Side-chain replacements in an antibody Fv directed at Erv1

The starting design is an antibody Fv modelled against the ERV/ALR sulfhydryl oxidase domain of Erv1, a mitochondrial FAD-linked enzyme of Schizosaccharomyces pombe. It sits across a target loop and the flanking helices. All structures and binding effects described here come from computation, and none has been measured.

Target sequence: RLPDVAELGRSTWTFLHAMAANFPKNPTPTQQNDMSSFLYNFSKFYPCWSCAEDLRIWMAKYGNSPRVDSRESLCEWICEAHNDVNERLGKPLFNCQVWSKKA

Starting design: VH: QVQLVQSGAEVKKPGSSVKVSCKASGGIFNSYGISWVRQAPGQGLEYLGYIVPLLDLANYNEKFKGRVTITADKSTSTAYMELSSLRSEDTAVYYCARGRGGSSKGSYYMGVWGQGTMVTVSS VL: DVVMTQSPLSLPVTLGQPASISCRSSQSVVDRNGYTRLNWFQQRPGQSPRRLIYKASDRDSGVPDRFSGSGSGTDFTLKISRVEAEDVGVYYCMQIYDYSVTFGQGTKLEIK

In silico complex, binder last:
């Protein structure tokens, strides 16, 4: 059967961080639009409805739309999305201003 | 480079509505939130609201909720702000602003401003 | 809402001299991710606002190095090391928190 919520979450963050780390440093307008659309659609179909809705609520706040103009921006955004989820789960948070620069 | 070009000045009567446009060029549109800020003559800056075109969702300053509607048309890369039930106190220059883009979160805040649209409300 | 309070509101300065503008927020503007959501804007007479500083201390593109920002938590300062004639205008601090955007009252910088 399908993985439980915790296993799915861990695998999902592994994928998202790896995806961001491999995004182009200087993405084309097409790559930028495709990535932003992917992240929005991902937030619509993630198989934890309440988690997905919470993420979309967070994305609607000012400055929290997917930042896709560079690899560094996307890495920072993924870190921030991860912190939003971790805060709701009571987990430790990353300092995304330091962490994202290592990507 | 990203540029924001707004529609022209408007003279309106009390009780009517105004719709100001803000066309973005020189980059992608969908992921950048567009903010609306006004400035009455001789006064400071006042935030009205914000839309993210990707999400098709707007958020408003509570002071204006119910009178302001912010929309975006992704096909024309244009945002709109409509203010209804106009009063003389709504006489102001209305600006749109969005991020310039770049490597940090700051690149998604009001780094690029439109030229402003004067809206005059007089009987 | 976060209240942003600037001082002074009027700042006459002699050309070539330093200027300092203070901004205080009613609560911390450092978010959960370590980002300081404090910005400084300049508005020259008859012009749109122009961002000078973001992230409390980072100069925006094309901003001269005589402009610097500093501070943390709730107390922030914009400094101009040597005021030039083109620096005349109104300066605003601004913060963003969730969907709330708040400007300070503005500081009008004038040449004596």
């Amino acid at each position: 059967r399908l993985p439980d919520v915790a296993e799915l979450g861990r695998s999902t963050w592994t994928f998202l961080h790896a995806m961001a780390a491999n995004f182009p440093k200087n993405p084309t307008p097409t790559q930028q639009n495709d990535m932003s659309s992917f992240l929005y659609n991902f937030s619509k179909f993630y198989p934890c409805w309440s988690c997905a809705e919470d993420l979309r609520i967070w994305m609607a706040k000012y400055g929290n739309s997917p930042r896709v103009d560079s690899r560094e921006s996307l890495c920072e955004w993924i870190c921030e999305a991860h912190n939003d989820v971790n805060e709701r789960l009571g987990k430790p948070l990353f300092n995304c201003q330091v962490w994202s620069k290592k990507a | 480079q990203v540029q924001l070009v707004q529609s022209g000045a408007e003279v309106k009567k009390p009780g009517s509505s105004v719709k100001v446009s803000c066309k973005a060029s020189g980059g992608i549109f969908n992921s950048y939130g567009i903010s609306w800020v006004r400035q009455a003559p001789g006064q400071g800056l006042e935030y009205l609201g914000y839309i993210v075109p990707l999400l098709d969702l707007a958020n408003y300053n509570e002071k204006f909720k119910g009178r302001v509607t912010i929309t975006a048309d992704k096909s024309t890369s244009t945002a709109y702000m409509e203010l209804s039930s106009l009063r003389s106190e709504d006489t102001a220059v209305y600006y749109c602003a969005r991020g310039r883009g770049g490597s940090s979160k700051g690149s998604y805040y009001m780094g690029v401003w439109g030229q402003g649209t004067m809206v005059t409300v007089s009987s | 809402d976060v209240v942003m309070t600037q001082s002074p509101l009027s700042l006459p300065v002699t050309l070539g001299q330093p200027a300092s503008i203070s901004c205080r927020s009613s609560q911390s503007v450092v978010d959960r991710n370590g980002y300081t959501r404090l910005n400084w804007f300049q508005q020259r007479p008859g012009q749109s606002p122009r961002r000078l500083i973001y992230k409390a201390s980072d100069r925006d593109s094309g901003v001269p190095d005589r402009f610097s920002g500093s501070g943390s938590g709730t107390d922030f300062t914009l400094k101009i090391s040597r005021v030039e004639a083109e620096d005349v205008g109104v300066y605003y601090c601004m913060q963003i928190y969730d969907y709330s955007v708040t400007f300070g009252q503005g500081t009008k910088l004038e040449i004596k």

Numbering is sequential along each chain, and residues without a heavy-chain or light-chain label belong to the target. Both chains surround target Tyr62. Heavy-chain CDR2 lies against Tyr40, heavy-chain CDR3 covers Arg67 and Asp69, and light-chain CDR1 faces the acidic Glu80, Asp84 and Glu87. This Fv is the first working design, and each comparison is with the working design of the moment.

The first design, heavy-chain p.Lys105Glu/p.Tyr108Asp with light-chain p.Asn33His, underperforms in silico. Heavy-chain Glu105 gives up the lysine's salt bridge to Glu80 and lies near the like-charged Asp69, while heavy-chain Asp108 loses the tyrosine's contacts with Arg67, Val68 and Asp69. Light-chain His33 keeps a hydrogen bond to Asn83. The pose shifts, plausibly because added carboxylates suit this acidic surface poorly.

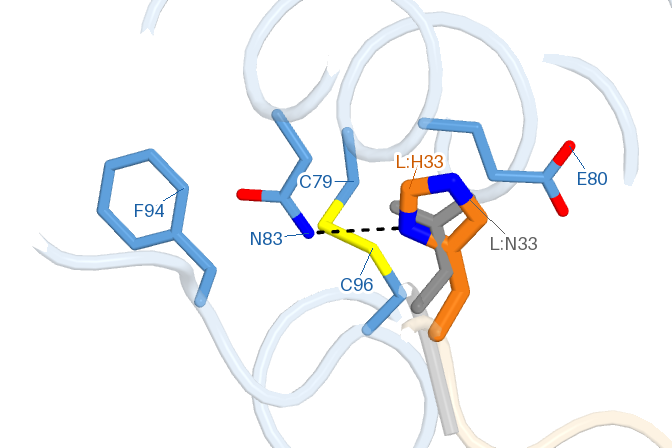
Light-chain p.Asn33His near Glu80, Asn83 and Cys96, with the old side chain gray, the new one orange and target residues blue. In every panel, a dashed line is a polar contact in that particular model; the description keeps to bonds found in a majority of the models.

Heavy-chain p.Ser104Arg/p.Lys105Ser with light-chain p.Asn33Ser underperforms by a wide margin. Heavy-chain Arg104 gains a salt bridge to Glu72, but heavy-chain Ser105 exchanges the bridge to Glu80 for a hydrogen bond to Asp69. Light-chain Ser33 still bonds to Asn83. Packing lost elsewhere, against Met59 and Pro66, may contribute, since the local exchanges hardly explain so large a drop.

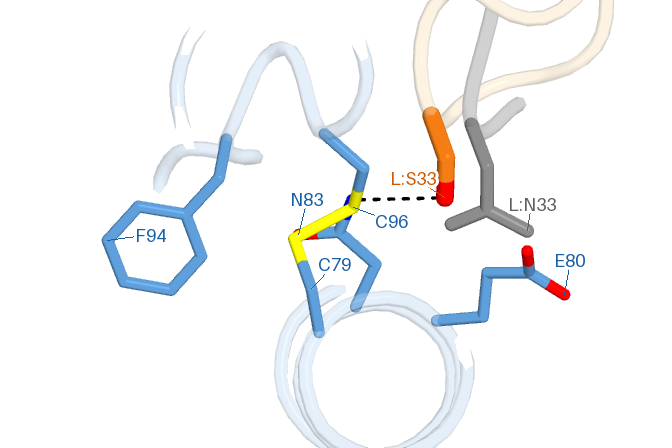
Light-chain p.Asn33Ser beside target Glu80, Asn83 and Cys96.

Combining heavy-chain p.Asn59Trp/p.Lys105Tyr with light-chain p.Tyr35His gives a design that greatly underperforms. Heavy-chain Trp59 loses the hydrogen bond to the Ala60 backbone and finds no lasting partner. Heavy-chain Tyr105 meets Glu80 through a hydrogen bond instead of a charge pair. Light-chain His35 adds a bond to Gln97, apparently too little to compensate.

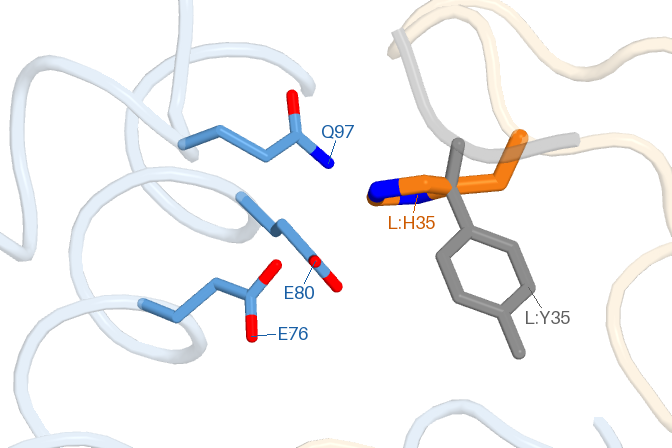
Light-chain p.Tyr35His with target Glu76, Glu80 and Gln97.

With heavy-chain p.Tyr32Leu/p.Val52Ile and light-chain p.Ile96Val, the Fv underperforms severely in silico. Heavy-chain residue 32 stays peripheral, heavy-chain residue 52 moves from Ser65 to Ala60, and light-chain Val96 still rests on Tyr62. Heavy-chain Ser35, however, loses its hydrogen bond to Tyr62, and heavy-chain Ile28 leaves Pro29 and Asn33, suggesting that the replacements together disturb how the heavy chain sits.

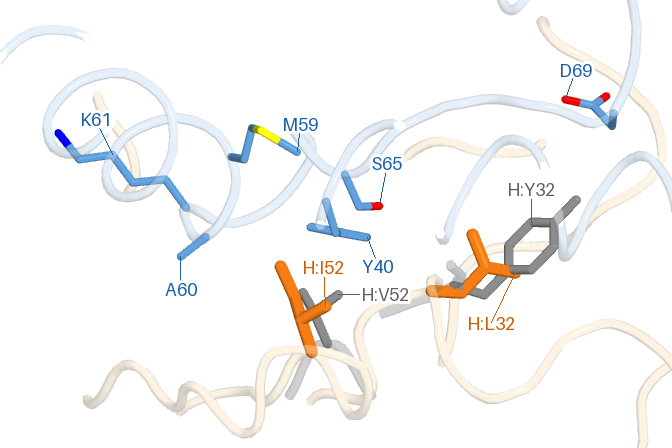
Heavy-chain p.Tyr32Leu/p.Val52Ile among target Ala60, Ser65 and Asp69.

Heavy-chain p.Leu57Ala/p.Ser103Pro/p.Tyr108Arg outperforms the start in silico and becomes the working design. Heavy-chain Pro103 keeps contact with Glu72, adds Ser73 and forms a backbone hydrogen bond to Arg67. Heavy-chain Arg108 trades the tyrosine's bonds to Val68 and Asp69 for one to the Pro66 backbone, while heavy-chain residue 57 only grazes Ala60 in either form. Proline may steady the loop, and arginine may suit the acidic surroundings, but their effects cannot be separated.

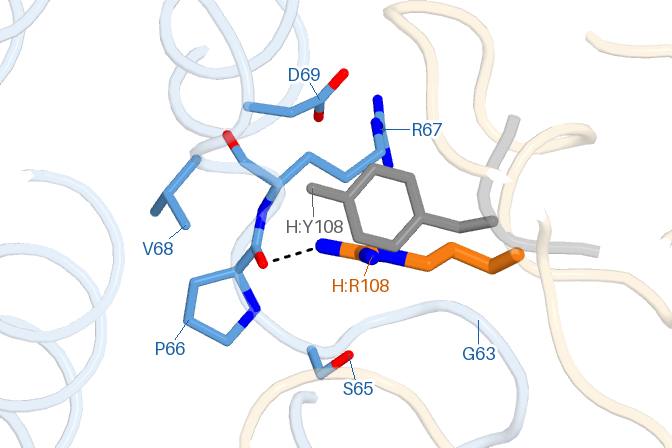
Heavy-chain p.Tyr108Arg beside target Gly63, Pro66, Arg67 and Asp69.

Heavy-chain p.Pro103Asn/p.Lys105Trp with light-chain p.Tyr99Leu probably underperforms this working design. Heavy-chain Asn103 turns to Ser70 in place of the proline's partners, and heavy-chain Trp105 leaves Gly63 and Asn64 for Glu76 and Glu80. Light-chain Leu99 loses most of the tyrosine's packing against Lys61. The likely cost is looser contact with the central target loop.

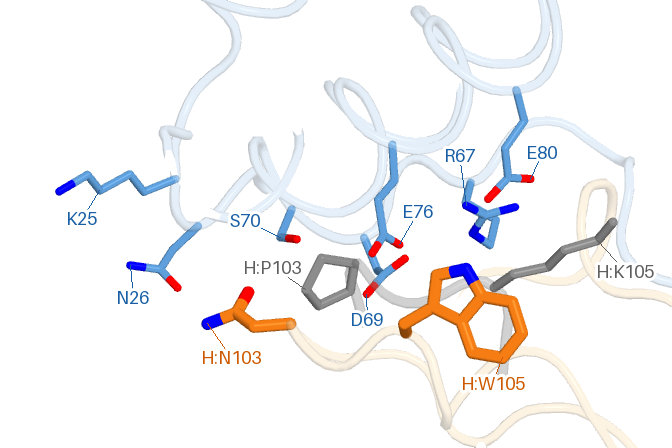
Heavy-chain p.Pro103Asn/p.Lys105Trp near target Arg67, Ser70, Glu76 and Glu80, with the old binder superposed on the new pose.

A design carrying heavy-chain p.Tyr50Met and light-chain p.Asn33Phe/p.Tyr35Arg underperforms. Heavy-chain Met50 still touches Tyr62, though without an aromatic ring. Light-chain Phe33 loses the hydrogen bonds to Asn83 and the Cys96 backbone. Light-chain Arg35 pairs with Glu76 and Glu80 but also approaches Arg67, so repulsion may offset its new salt bridges.

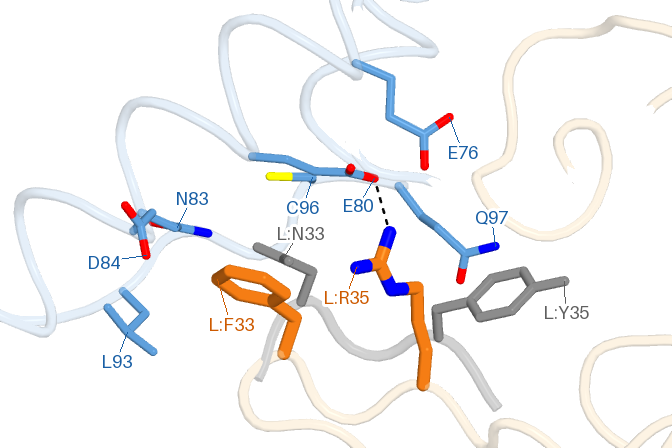
Light-chain p.Asn33Phe/p.Tyr35Arg facing target Glu76, Glu80, Asn83 and Cys96.

Heavy-chain p.Asn59Met/p.Arg108Trp with light-chain p.Asp98Trp performs about level with the working design and is not retained. Heavy-chain Trp108 lies against Arg67 and Asp69 without the arginine's bond to Pro66, and heavy-chain residue 59 stays marginal. Light-chain Trp98 forfeits the salt bridge to Lys61. Gains elsewhere, including a hydrogen bond from heavy-chain Tyr47 to Tyr62, may balance these losses.

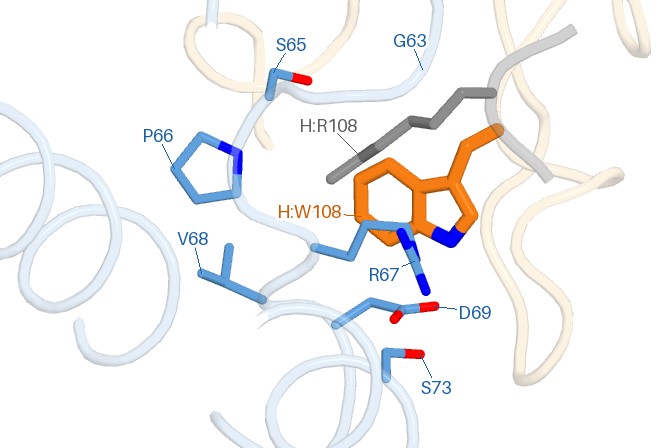
Heavy-chain p.Arg108Trp alongside target Pro66, Arg67 and Asp69.

Heavy-chain p.Gly102Ser/p.Lys105Arg/p.Arg108Tyr makes little difference in silico, so the working design stands. Heavy-chain Ser102 and heavy-chain Tyr108 both hydrogen-bond to Asp69, and heavy-chain Arg105 pairs with Glu76. The earlier bonds from these positions to Ser73, Pro66 and Asn64 disappear, which suggests an even exchange of polar contacts.

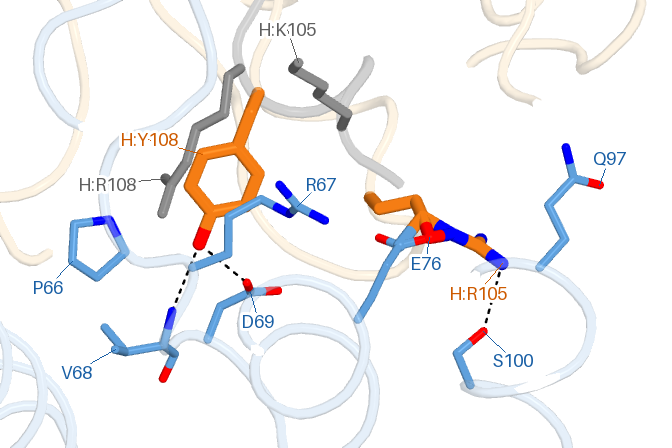
Heavy-chain p.Lys105Arg/p.Arg108Tyr with target Arg67, Asp69 and Glu76.

Heavy-chain p.Gly102Tyr together with light-chain p.Arg32Lys/p.Asp98Gln underperforms. Heavy-chain Tyr102 reaches Asn26 but loses the glycine's backbone bonds to Asp69 and Ser73, perhaps because a ring cannot fit the same close approach. Light-chain Gln98 loses the salt bridge to Lys61 and the backbone bond to Tyr62. Light-chain Lys32 preserves the bridges to Asp84 and Glu87, making it the least obvious cause.

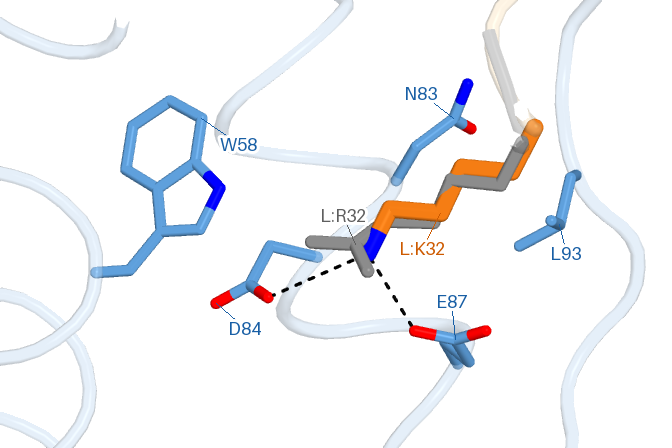
Light-chain p.Arg32Lys opposite target Asp84, Glu87 and Leu93.

Heavy-chain p.Asn30Ile with light-chain p.Ile96Val/p.Tyr97Ser outperforms the working design and takes its place. Heavy-chain Ile30 rests against Ser36, where asparagine has no stable contact. Light-chain Val96 remains on Tyr62, and light-chain residue 97 has no regular partner before or after. Elsewhere, heavy-chain Arg108 gains a salt bridge to Glu76, although neighbouring CDR3 backbone bonds lapse. The added packing is a plausible contributor, but indirect light-chain effects are also possible.

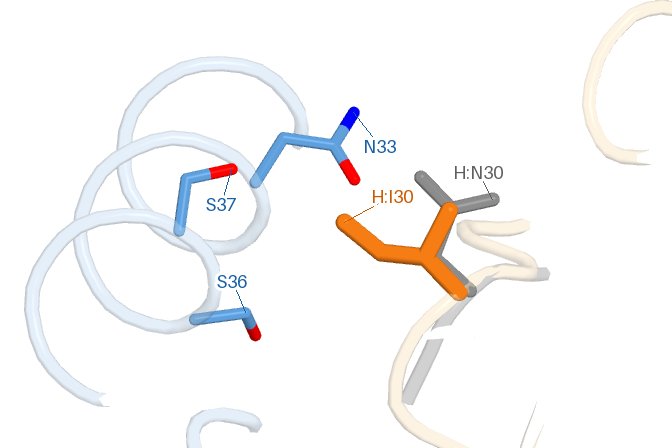
Heavy-chain p.Asn30Ile next to target Asn33, Ser36 and Ser37.

On receiving heavy-chain p.Ile30Asn/p.Ser31Phe and light-chain p.Arg32Tyr, the Fv underperforms by a large margin. Heavy-chain Asn30 withdraws from Ser36, and heavy-chain Phe31 touches Ser36 and Val68 without the serine's side-chain hydrogen bond. Nearby, heavy-chain Ile28 loses Gln32 and Asn33, consistent with crowding at this edge. Light-chain Tyr32 hydrogen-bonds to Asp84 but cannot keep the arginine's salt bridges.

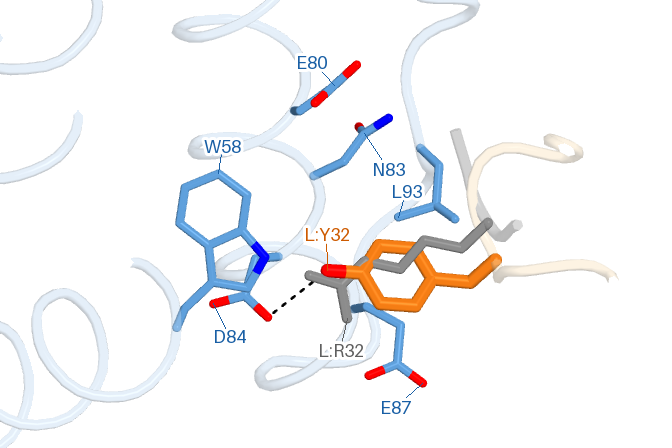
Light-chain p.Arg32Tyr among target Asn83, Asp84, Glu87 and Leu93.

Heavy-chain p.Gly33Ala/p.Leu55Met with light-chain p.Arg32Ser slightly outperforms the working design and is carried forward. Heavy-chain Ala33 brings a methyl group to Tyr62, while heavy-chain Met55 keeps Tyr40 and Met59 and exchanges Ala60 for Arg56. Light-chain Ser32 replaces the salt bridges to Asp84 and Glu87 with a hydrogen bond to Glu87. Those bridges thus seem dispensable here, possibly because of the new packing and the return of heavy-chain CDR3 backbone bonds.

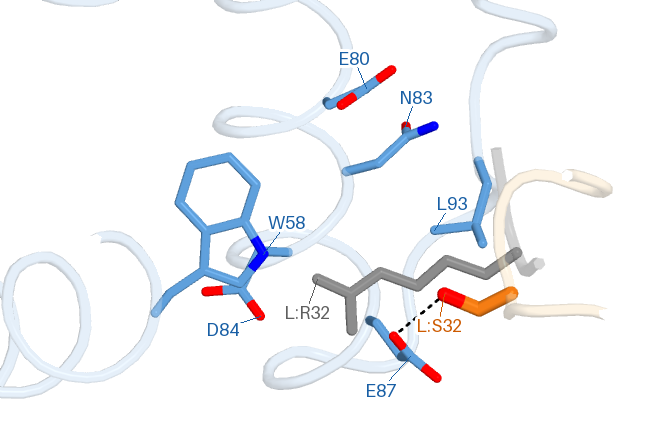
Light-chain p.Arg32Ser near target Asp84, Glu87 and Leu93.

Heavy-chain p.Met55Leu/p.Arg108Tyr with light-chain p.Tyr99Trp roughly matches the working design and is set aside. Heavy-chain Leu55 returns from Arg56 to Ala60. Heavy-chain Tyr108 swaps a salt bridge to Asp69 for a hydrogen bond, while removing a like charge beside Arg67. Light-chain Trp99 extends from Lys61 to Ile57 and Ala60, yet the combination brings no net predicted gain.

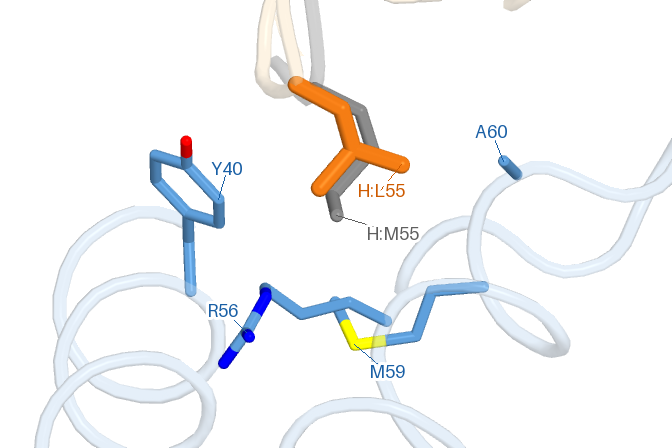
Heavy-chain p.Met55Leu beside target Tyr40, Arg56, Met59 and Ala60.

The best design overall therefore carries heavy-chain p.Asn30Ile/p.Gly33Ala/p.Leu55Met/p.Leu57Ala/p.Ser103Pro/p.Tyr108Arg and light-chain p.Arg32Ser/p.Ile96Val/p.Tyr97Ser. It far outperforms the start in silico, and its interface is predicted with confidence.

Final design: VH: QVQLVQSGAEVKKPGSSVKVSCKASGGIFISYAISWVRQAPGQGLEYLGYIVPLMDAANYNEKFKGRVTITADKSTSTAYMELSSLRSEDTAVYYCARGRGGPSKGSRYMGVWGQGTMVTVSS VL: DVVMTQSPLSLPVTLGQPASISCRSSQSVVDSNGYTRLNWFQQRPGQSPRRLIYKASDRDSGVPDRFSGSGSGTDFTLKISRVEAEDVGVYYCMQVSDYSVTFGQGTKLEIK

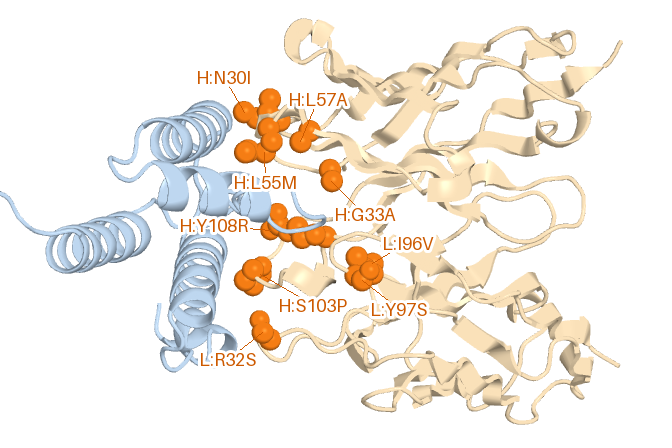
The whole final complex, with the target pale blue, the binder pale orange and side chains that differ from the start as orange spheres.

The predictions favor a binder that encloses target Tyr62 with heavy-chain Ala33, Tyr50 and Tyr109 and light-chain Val96 and Val101, with heavy-chain Ser35 supplying a hydrogen bond. Nonpolar side chains at heavy-chain positions 28, 30, 54 and 55 cover the surface around Ser36 and Tyr40. In CDR3, heavy-chain Gly102 and Pro103 offer backbone bonds to Arg67, Asp69 and Ser73, heavy-chain position 105 fares best as lysine or arginine, and heavy-chain position 108 accepts arginine or a large aromatic residue. Light-chain Ser32, Asn33 and Tyr35 provide neutral hydrogen-bonding partners for the acidic helix, while light-chain Asp98 makes an apparently replaceable salt bridge to Lys61.

The predictions disfavor designs with acidic residues at heavy-chain positions 105 and 108, or bulky rings at heavy-chain positions 31, 59 and 102 or light-chain position 33. Because every replacement is tested alongside others, these preferences remain inferences. Taken together, they favor a close fit around the central target loop over the mere addition of salt bridges.